Designing a minibinder against Azospirillum HypC

The site on the hydrogenase expression/formation protein HypC from Azospirillum poses a problem of mixed chemistry. Leucines, isoleucines and alanines form a nonpolar surface across helices, strands and loops, interrupted by charged side chains and backbone groups. A binder has to cover that surface without burying polar atoms that have no partner. The starting design is a 94-residue minibinder that meets the site with its second and third helices and the loop between them.

Target sequence: MCLGIPMRVLETDGFTARCAGRGEERRVNVMLIDEVPEGGWVLVHLGRAVRALEAEEVEPLNRALDAILLAAQGENVDHLFTDLIEKASA

Starting binder sequence: SSEILRIMERAEEAIARASDSEEARRAYRLLLAYRIVAAINFSGVRDEETRREKADELRRGIDFIERRLRPAAGGSPDIEEALRLLRELRRVLD

Predicted structure:
């Protein structure tokens, strides 16, 4: 999958960062972006952080990615959109 | 990228106006998911190869949505409009 995923920066040495997200933890190349501090979020594409993410972008992005992956497997995804709709309506 | 998101929004609106079929509802929700992903994934990405890879992935997603939506098209001008917009979107992503 070439779509980026959200990962949280746990620590960084200026060239790479240890990041966690979507059930995985890995070292990510961060040289393409301005420094993101520990606790910040990055969009990770093919092992590289391609931009910083605002915290409020993370949950919608993860729900959208879940929907895309489950739909590709032929599964019903209606339950993934209830939270997005309800939050927008509140 | 704003042209991409605008076309996606127009396609969503057309589907939403159509009759409430399972195919249309499923396609609408999937298109919404792809718009969220596109809005975030195209923002701030400057590398041409990366942008092409993301555009190719989005195009494949649009193809999947079109295939799921096409059974709902018969006799529905709104679904035909959505299908036209998805074809336009693929052209823009080229």
């Amino acid at each position: 999958m070439c779509l980026g995923i959200p990962m949280r920066v746990l620590e960084t040495d200026g060239f790479t960062a240890r990041c966690a997200g979507r059930g995985e933890e890995r070292r990510v190349n961060v040289m393409l972006i301005d420094e993101v501090p520990e606790g910040g979020w990055v969009l990770v594409h093919l092992g590289r952080a391609v931009r910083a993410l605002e915290a409020e972008e993370v949950e919608p992005l993860n729900r959208a990615l879940d929907a895309i992956l489950l739909a590709a497997q032929g599964e019903n995804v209606d339950h993934l959109f209830t939270d997005l709709i309800e939050k927008a309506s509140a | 990228s704003s042209e991409i998101l605008r076309i996606m929004e127009r396609a969503e609106e057309a589907i939403a106006r159509a009759s409430d079929s399972e195919e249309a509802r499923r396609a609408y929700r999937l298109l919404l998911a792809y718009r969220i992903v596109a809005a975030i994934n195209f923002s701030g990405v400057r590398d041409e190869e990366t942008r092409r890879e993301k555009a190719d992935e989005l195009r494949r997603g649009i193809d999947f949505i079109e295939r799921r939506l096409r059974p709902a098209a018969g006799g529905s001008p709104d679904i035909e409009e959505a299908l036209r917009l998805l074809r336009e979107l693929r052209r823009v992503l080229d």

All structures and binding outcomes here are computed, and none is measured. Each round is compared with the reference, the best design up to that point.

Round 1 tries Phe64Ile in the binder's third helix, and our model suggests that it does not affect recognition of the target. The phenylalanine rests against target Ala71, while the smaller isoleucine finds no lasting contact. Binder Arg68 gains a hydrogen bond to the backbone of that alanine, which may offset the loss. The starting design remains the reference.

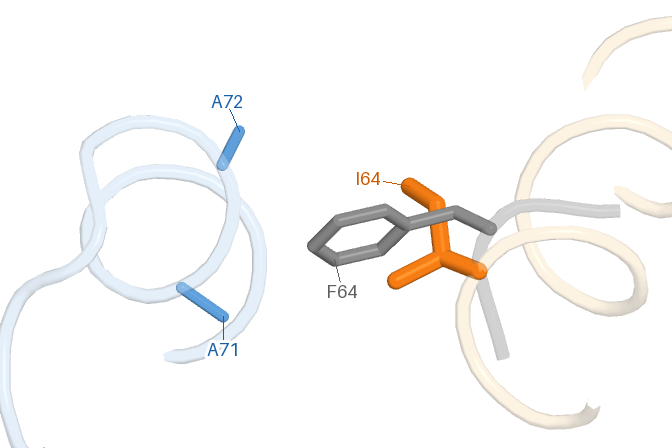
Phe64Ile beside target Ala71 and Ala72, with the old side chain in gray, the new one in orange and target residues in blue. Only one of the repeated predictions is pictured each time, with dashes for its possible hydrogen bonds; the text follows the consensus of the predictions, so the two can differ.

When Arg29Tyr and Val37Trp are introduced into the second helix in round 2, the predicted complex is tighter. Position 29 gives up a salt bridge with target Asp78, but the tyrosine lies against that residue, keeps the contact with target Phe81 and reaches Ile85. Binder Trp37 retains valine's contacts with target Leu3, Leu65 and Ile68 and adds a hydrogen bond to the Leu3 backbone. The larger rings plausibly cover more nonpolar surface, outweighing the loss of binder Asn41's hydrogen bond to target Gly4 and binder Ala33's contact with target Ile68. Neither substitution can be credited alone, and both are carried forward.

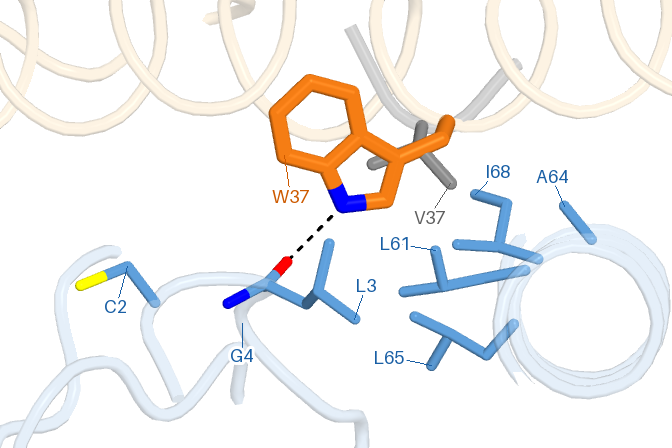
Val37Trp among target Leu3, Leu61, Leu65 and Ile68.

In round 3, predicted binding by the Arg25Glu variant trails far behind that of the reference. Binder Arg25, in the second helix, forms a salt bridge with target Asp78. With glutamate there, the binder cannot be placed reliably on the target, so there are no new contacts to interpret. The likely cause is that an attraction becomes a repulsion between two carboxylates. Arginine stays.

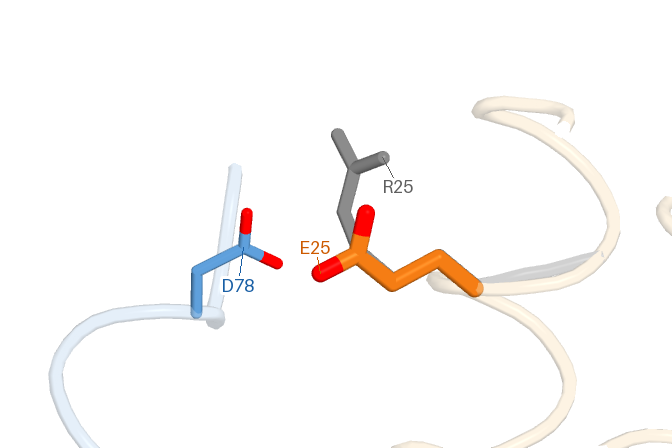
Arg25Glu near target Asp78, with the variant laid onto the earlier design's pose.

Round 4 pairs Ile36Glu in the second helix with Lys54Phe in the third, and the direction of predicted binding is upward. Position 36 trades nonpolar contact with target Pro60 and Ala64 for a salt bridge with target Arg63. Position 54 loses its hydrogen bond to target His45, and the new ring settles against target Gly4, Leu43 and His45, a patch that may suit an uncharged side chain better. Binder Thr50 also reaches target Val50, while binder Trp37 loses its hydrogen bond. Both substitutions enter the reference, with their separate shares unresolved.

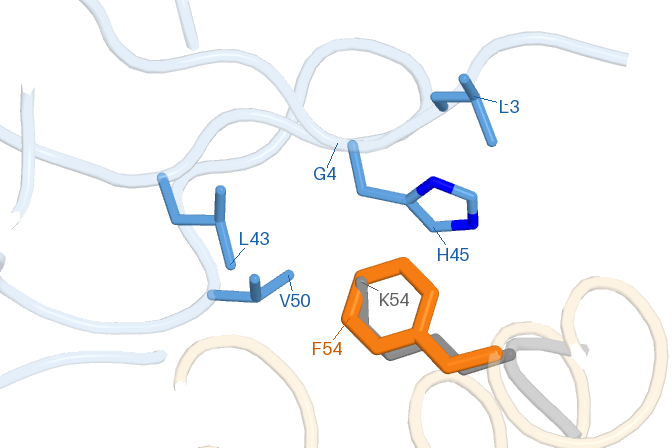
Lys54Phe with target Leu3, Gly4, Leu43, His45 and Val50.

Round 5 modifies the second helix through Asn41Val alone, and predicted affinity rises. The asparagine only grazes target Leu43 and Leu61, whereas valine sits against Leu43. Replacing a polar amide among leucines probably makes this spot easier to bury. The neighbours adjust too: binder Trp37 recovers its hydrogen bond to the backbone of target Leu3, binder Phe54 reaches the same leucine, and binder Asp47 meets target Leu32. Val41 joins the reference.

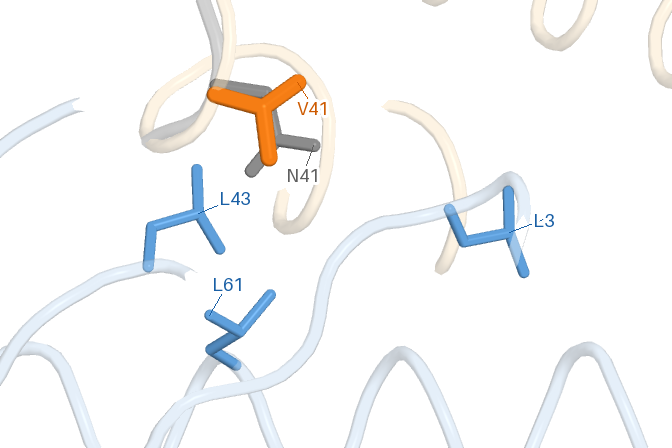
Asn41Val with target Leu3, Leu43 and Leu61.

After Val41Leu and Phe54Met in round 6, the binder is predicted to hold the target more loosely than the reference does. Leucine, although larger than valine, loses the contact with target Leu43, which suggests that shape matters here as well as hydrophobicity. Methionine touches only target His45, where the phenyl ring also covers target Leu3, Gly4, Leu43 and Val50. Either loss could explain the decline, and neither substitution is kept.

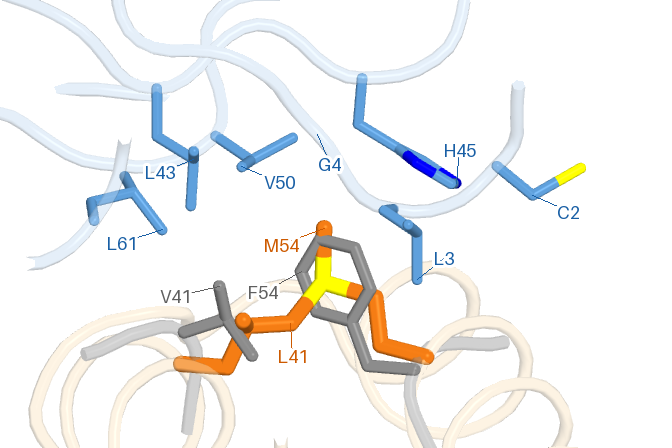
Phe54Met and Val41Leu near target Leu3, Leu43, His45 and Val50.

For round 7, our model suggests that Glu36Tyr with Trp37Asn greatly hinders recognition of the target. Tyrosine replaces the salt bridge to target Arg63 with packing against target Pro60, Leu61 and Ala64. Asparagine only brushes the target, losing tryptophan's hydrogen bond and its packing against target Leu3, Leu61 and Ile68. Binder Val41 and Ser43 also lose their contacts with target Leu43 and Arg51. A small polar side chain probably leaves the tryptophan's space poorly filled, though this round alone cannot separate the substitutions. Both are dropped.

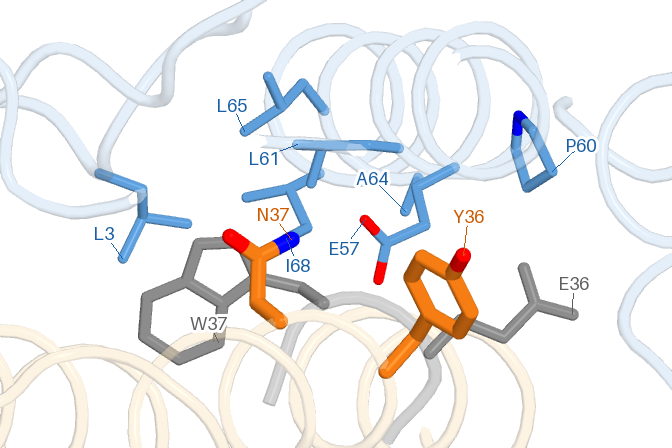
Trp37Asn and Glu36Tyr near target Leu3, Pro60, Leu61, Ala64 and Ile68.

When Tyr29Met and Trp37Leu are introduced in round 8, the modelled complex is weaker. Methionine keeps target Phe81 and Ile85 but lets go of Asp78. Leucine lies along the target helix at Leu61, Ala64, Leu65 and Ile68, but it no longer reaches target Leu3, and its side chain cannot donate a hydrogen bond. Binder Glu36 loses its salt bridge and binder Val41 its packing. Nonpolar character alone seems insufficient to replace this pair of rings, so the reference stands.

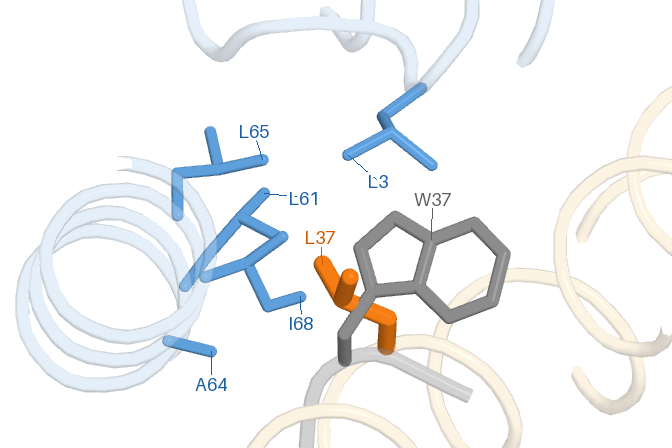
Trp37Leu with target Leu3, Leu61, Ala64, Leu65 and Ile68.

In round 9, computed binding by the variant carrying Ser43Met and Phe64Trp resembles that of the reference. In the binder's loop, methionine loses the backbone hydrogen bond that serine makes with target Arg51. Tryptophan leans on target Ala71 and Ala72, where phenylalanine now only skims Ala71. The gain and loss may cancel, or both may matter little. Neither substitution is retained.

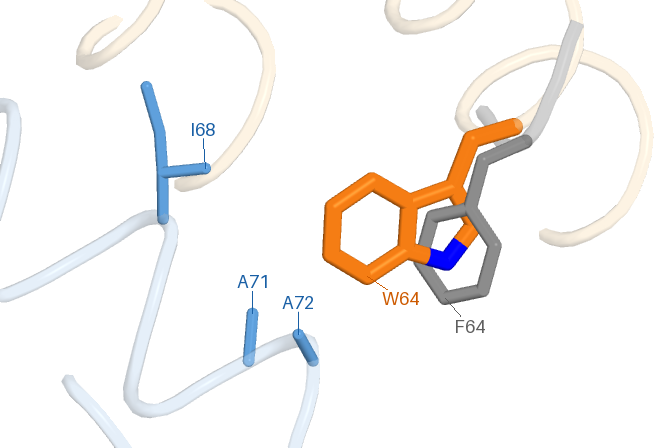
Phe64Trp beside target Ile68, Ala71 and Ala72.

Round 10 combines Glu53Ala and Ala73Arg in the third helix, and predicted binding moves in neither direction. Alanine gives up glutamate's hydrogen bond to target His45, and position 73 has no stable contact with either side chain. That hydrogen bond appears dispensable, perhaps because water can replace it. The reference is unchanged.

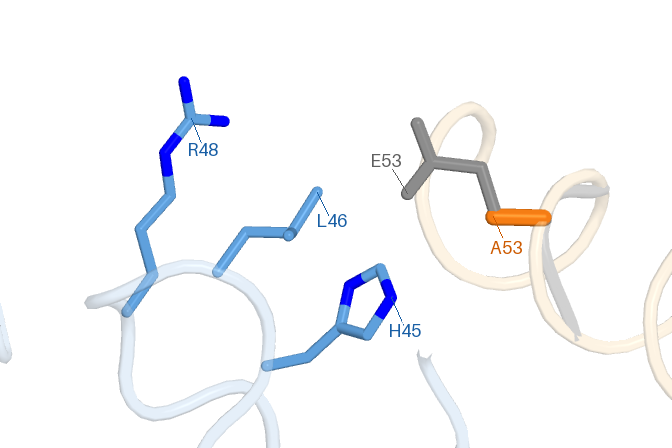
Glu53Ala near target His45, Leu46 and Arg48.

Round 11 alters two binder loop positions through Ser43Pro and Ser76Asp, and predicted affinity holds steady. Proline preserves the backbone hydrogen bond with target Arg51, consistent with a bond that does not need the serine hydroxyl. Position 76 does not engage the target before or after. Neither change is adopted.

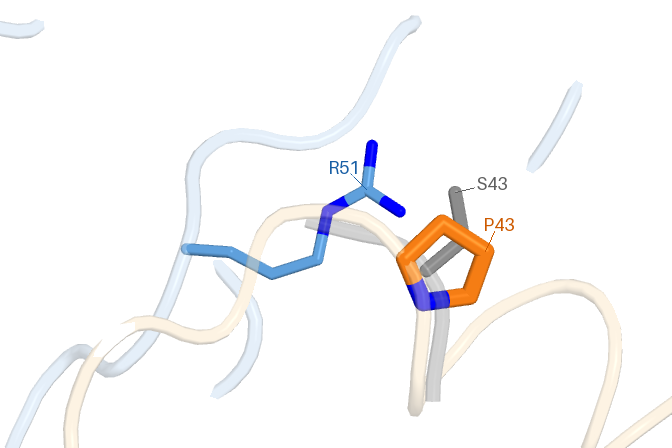
Ser43Pro beside target Arg51.

After Glu36Tyr alone in round 12, the binder is expected to hold the target about as tightly as the reference does. The salt bridge with target Arg63 gives way to contact with target Leu84, apparently an even exchange. Since tyrosine is tolerated by itself, the large decline in round 7 points to Trp37Asn, alone or in combination with it. The reference keeps Glu36.

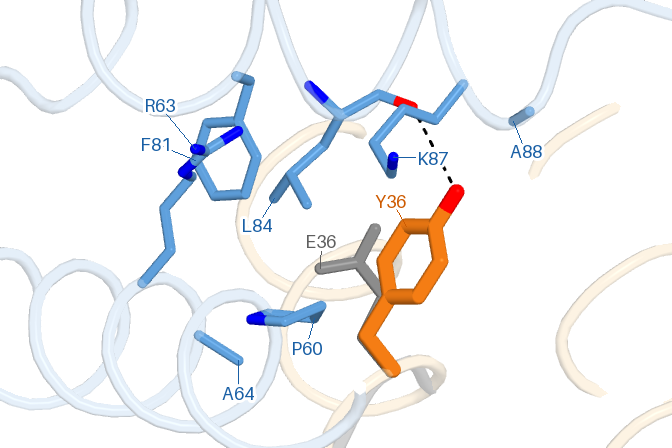
Glu36Tyr among target Pro60, Arg63, Phe81 and Leu84.

Round 13 brings Ser43Asn and Asp47Val into the binder's loop, and our model suggests that recognition is unaffected. Asparagine maintains the backbone hydrogen bond with target Arg51, and valine touches target Leu32 as aspartate does. Neither contact seems to demand a particular side chain, and neither substitution is carried forward.

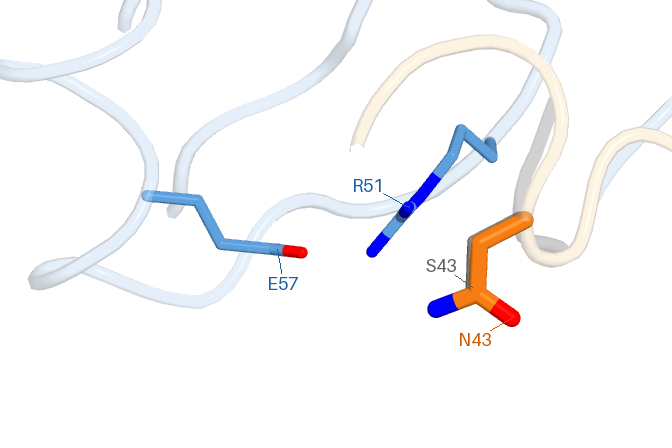
Ser43Asn near target Arg51 and Glu57.

When Tyr34Lys and Glu36Asp are introduced into the second helix in round 14, the predicted complex is weaker. The contacts do not explain this, since lysine still meets target Ile68 and aspartate still pairs with target Arg63. A charge beside a nonpolar surface, or aspartate's poorer helix propensity, could be responsible. Both substitutions are set aside.

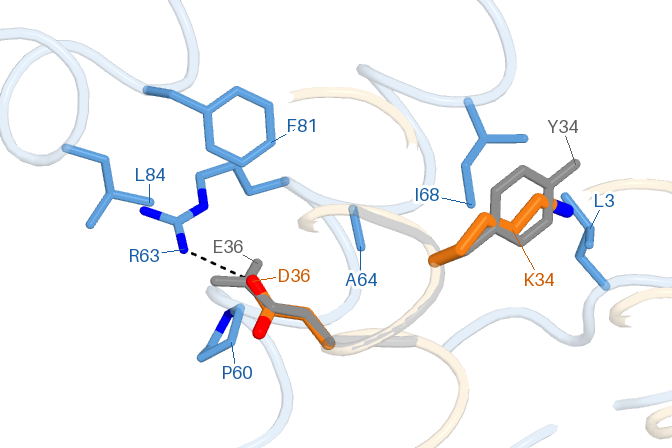
Glu36Asp and Tyr34Lys near target Leu3, Arg63 and Ile68.

In round 15, modelled binding with Ile4Leu and Thr50Ile is similar to that of the reference. Position 4, in the first helix, makes no persistent target contact either way. In the third helix, position 50 keeps target Val50 and exchanges target His45 for Arg48, which also gains a salt bridge with binder Glu53. Binder Asp47 and Phe54 lose contact with target Leu32 and Gly4, respectively. The rearrangement appears to bring no net benefit and is not kept.

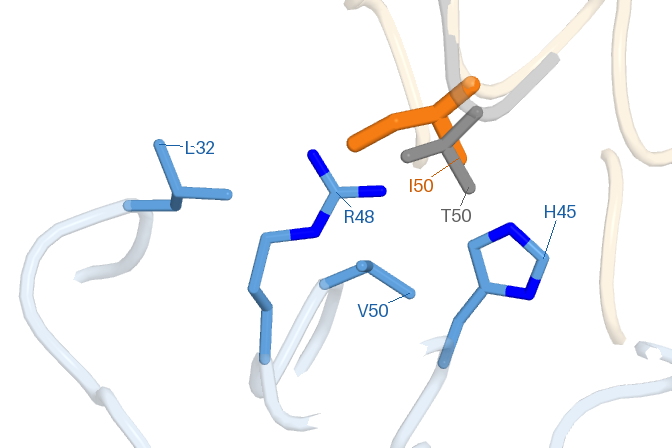
Thr50Ile with target Leu32, His45, Arg48 and Val50.

Round 16 joins Glu36Tyr with Trp37Phe, and predicted binding moves downward. Tyrosine trades the salt bridge for contact with target Pro60, Leu61 and Leu84. Phenylalanine keeps target Leu3 and Leu61 and swaps Ile68 for Leu65, but it lacks the indole NH and loses the hydrogen bond to the Leu3 backbone. Binder Val41 and Ser43 again lose their partners. Given round 12, the likely inference is that a smaller aromatic ring cannot stand in for tryptophan, at least beside Tyr36. The reference stands.

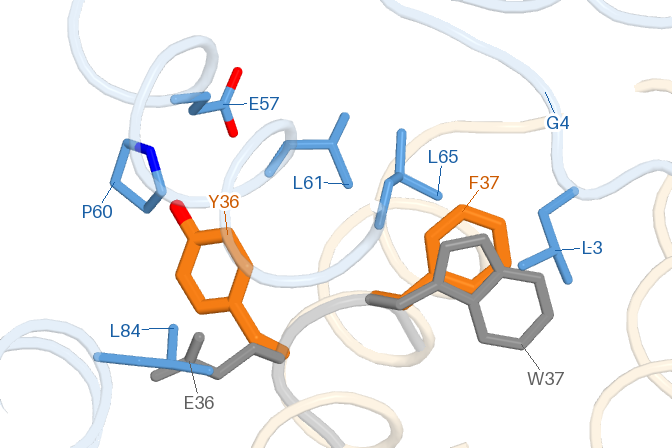
Trp37Phe and Glu36Tyr near target Leu3, Pro60, Leu61, Leu65 and Leu84.

Round 17 changes the binder through Glu36Leu and Thr50Val, and its computed affinity stays level. Leucine forgoes the salt bridge with target Arg63 and touches target Leu84. The new valine keeps threonine's contact with the target's own Val50 but loses target His45, while binder Glu53 gains packing against that histidine and a salt bridge with target Arg48. These exchanges may balance, and neither substitution is adopted.

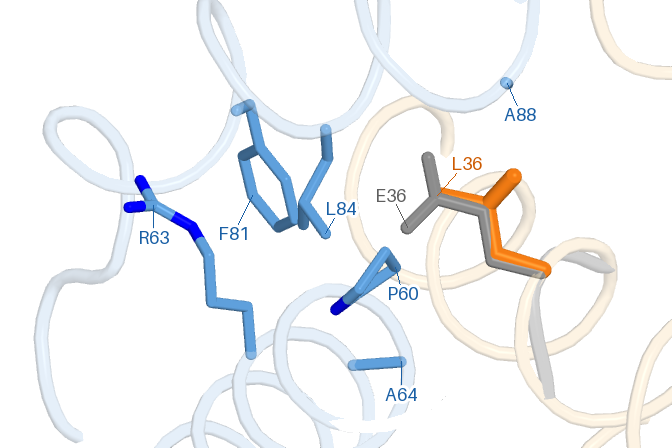
Glu36Leu among target Pro60, Arg63, Phe81 and Leu84.

After Asp47Asn in round 18, the binder's predicted hold is about as tight as that of the reference. This loop residue now only grazes target Leu32, and binder Phe54 loses its contact with target Gly4. The negative charge at position 47 seems to contribute little, and the reference is retained.

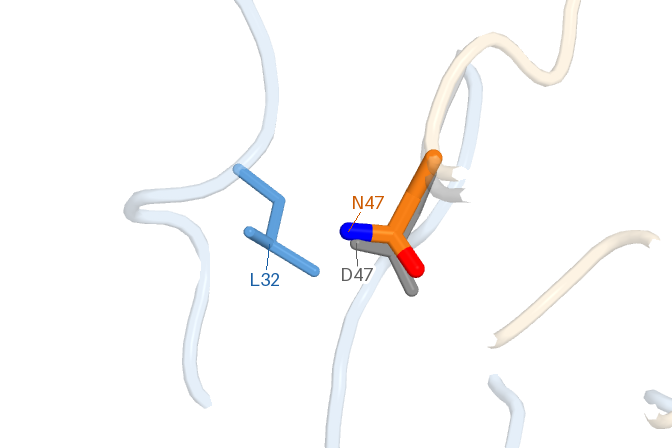
Asp47Asn beside target Leu32.

The best design overall is the one from round 5, carrying Arg29Tyr, Ile36Glu, Val37Trp, Asn41Val and Lys54Phe. It is predicted to bind far better than the starting design, and its interface is modelled with confidence.

Final binder sequence: SSEILRIMERAEEAIARASDSEEARRAYYLLLAYREWAAIVFSGVRDEETRREFADELRRGIDFIERRLRPAAGGSPDIEEALRLLRELRRVLD

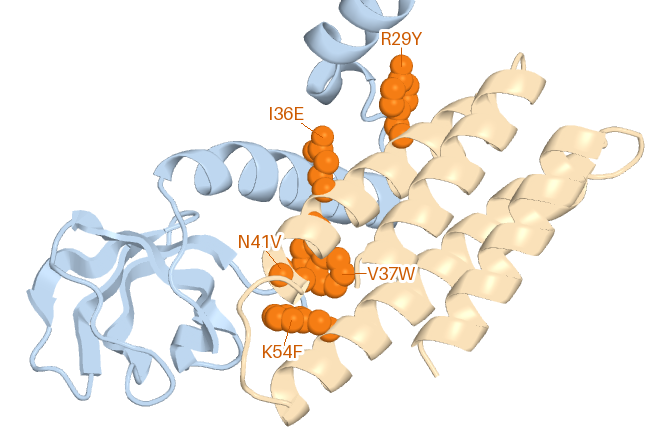
The whole final complex, with the target in pale blue, the binder in pale orange and side chains that differ from the start as orange spheres.

The predictions favor a binder whose second helix supplies a closely fitted nonpolar core. They favor tryptophan at position 37, spanning target Leu3, Leu61 and Ile68 and bonding to the Leu3 backbone, and valine at 41 against target Leu43, the only gain isolated by a single substitution. On either side they favor aromatic rings, with binder Tyr29 on target Phe81 and Ile85 and binder Phe54 across target Leu3, Leu43, His45 and Val50, although each is tested only alongside another change. They also favor keeping binder Arg25 opposite target Asp78. Binder Leu30, Ala33 and Ile40 add nonpolar contacts but remain untested.

The predictions leave more freedom at binder position 36, where glutamate, tyrosine and leucine all serve, and among the side chains tried at 43, 47, 50, 53 and 64. They argue against a negative charge at 25 and against smaller residues at 37, especially a small polar one. They also disfavor leucine at 41 together with methionine at 54, and lysine at 34 together with aspartate at 36.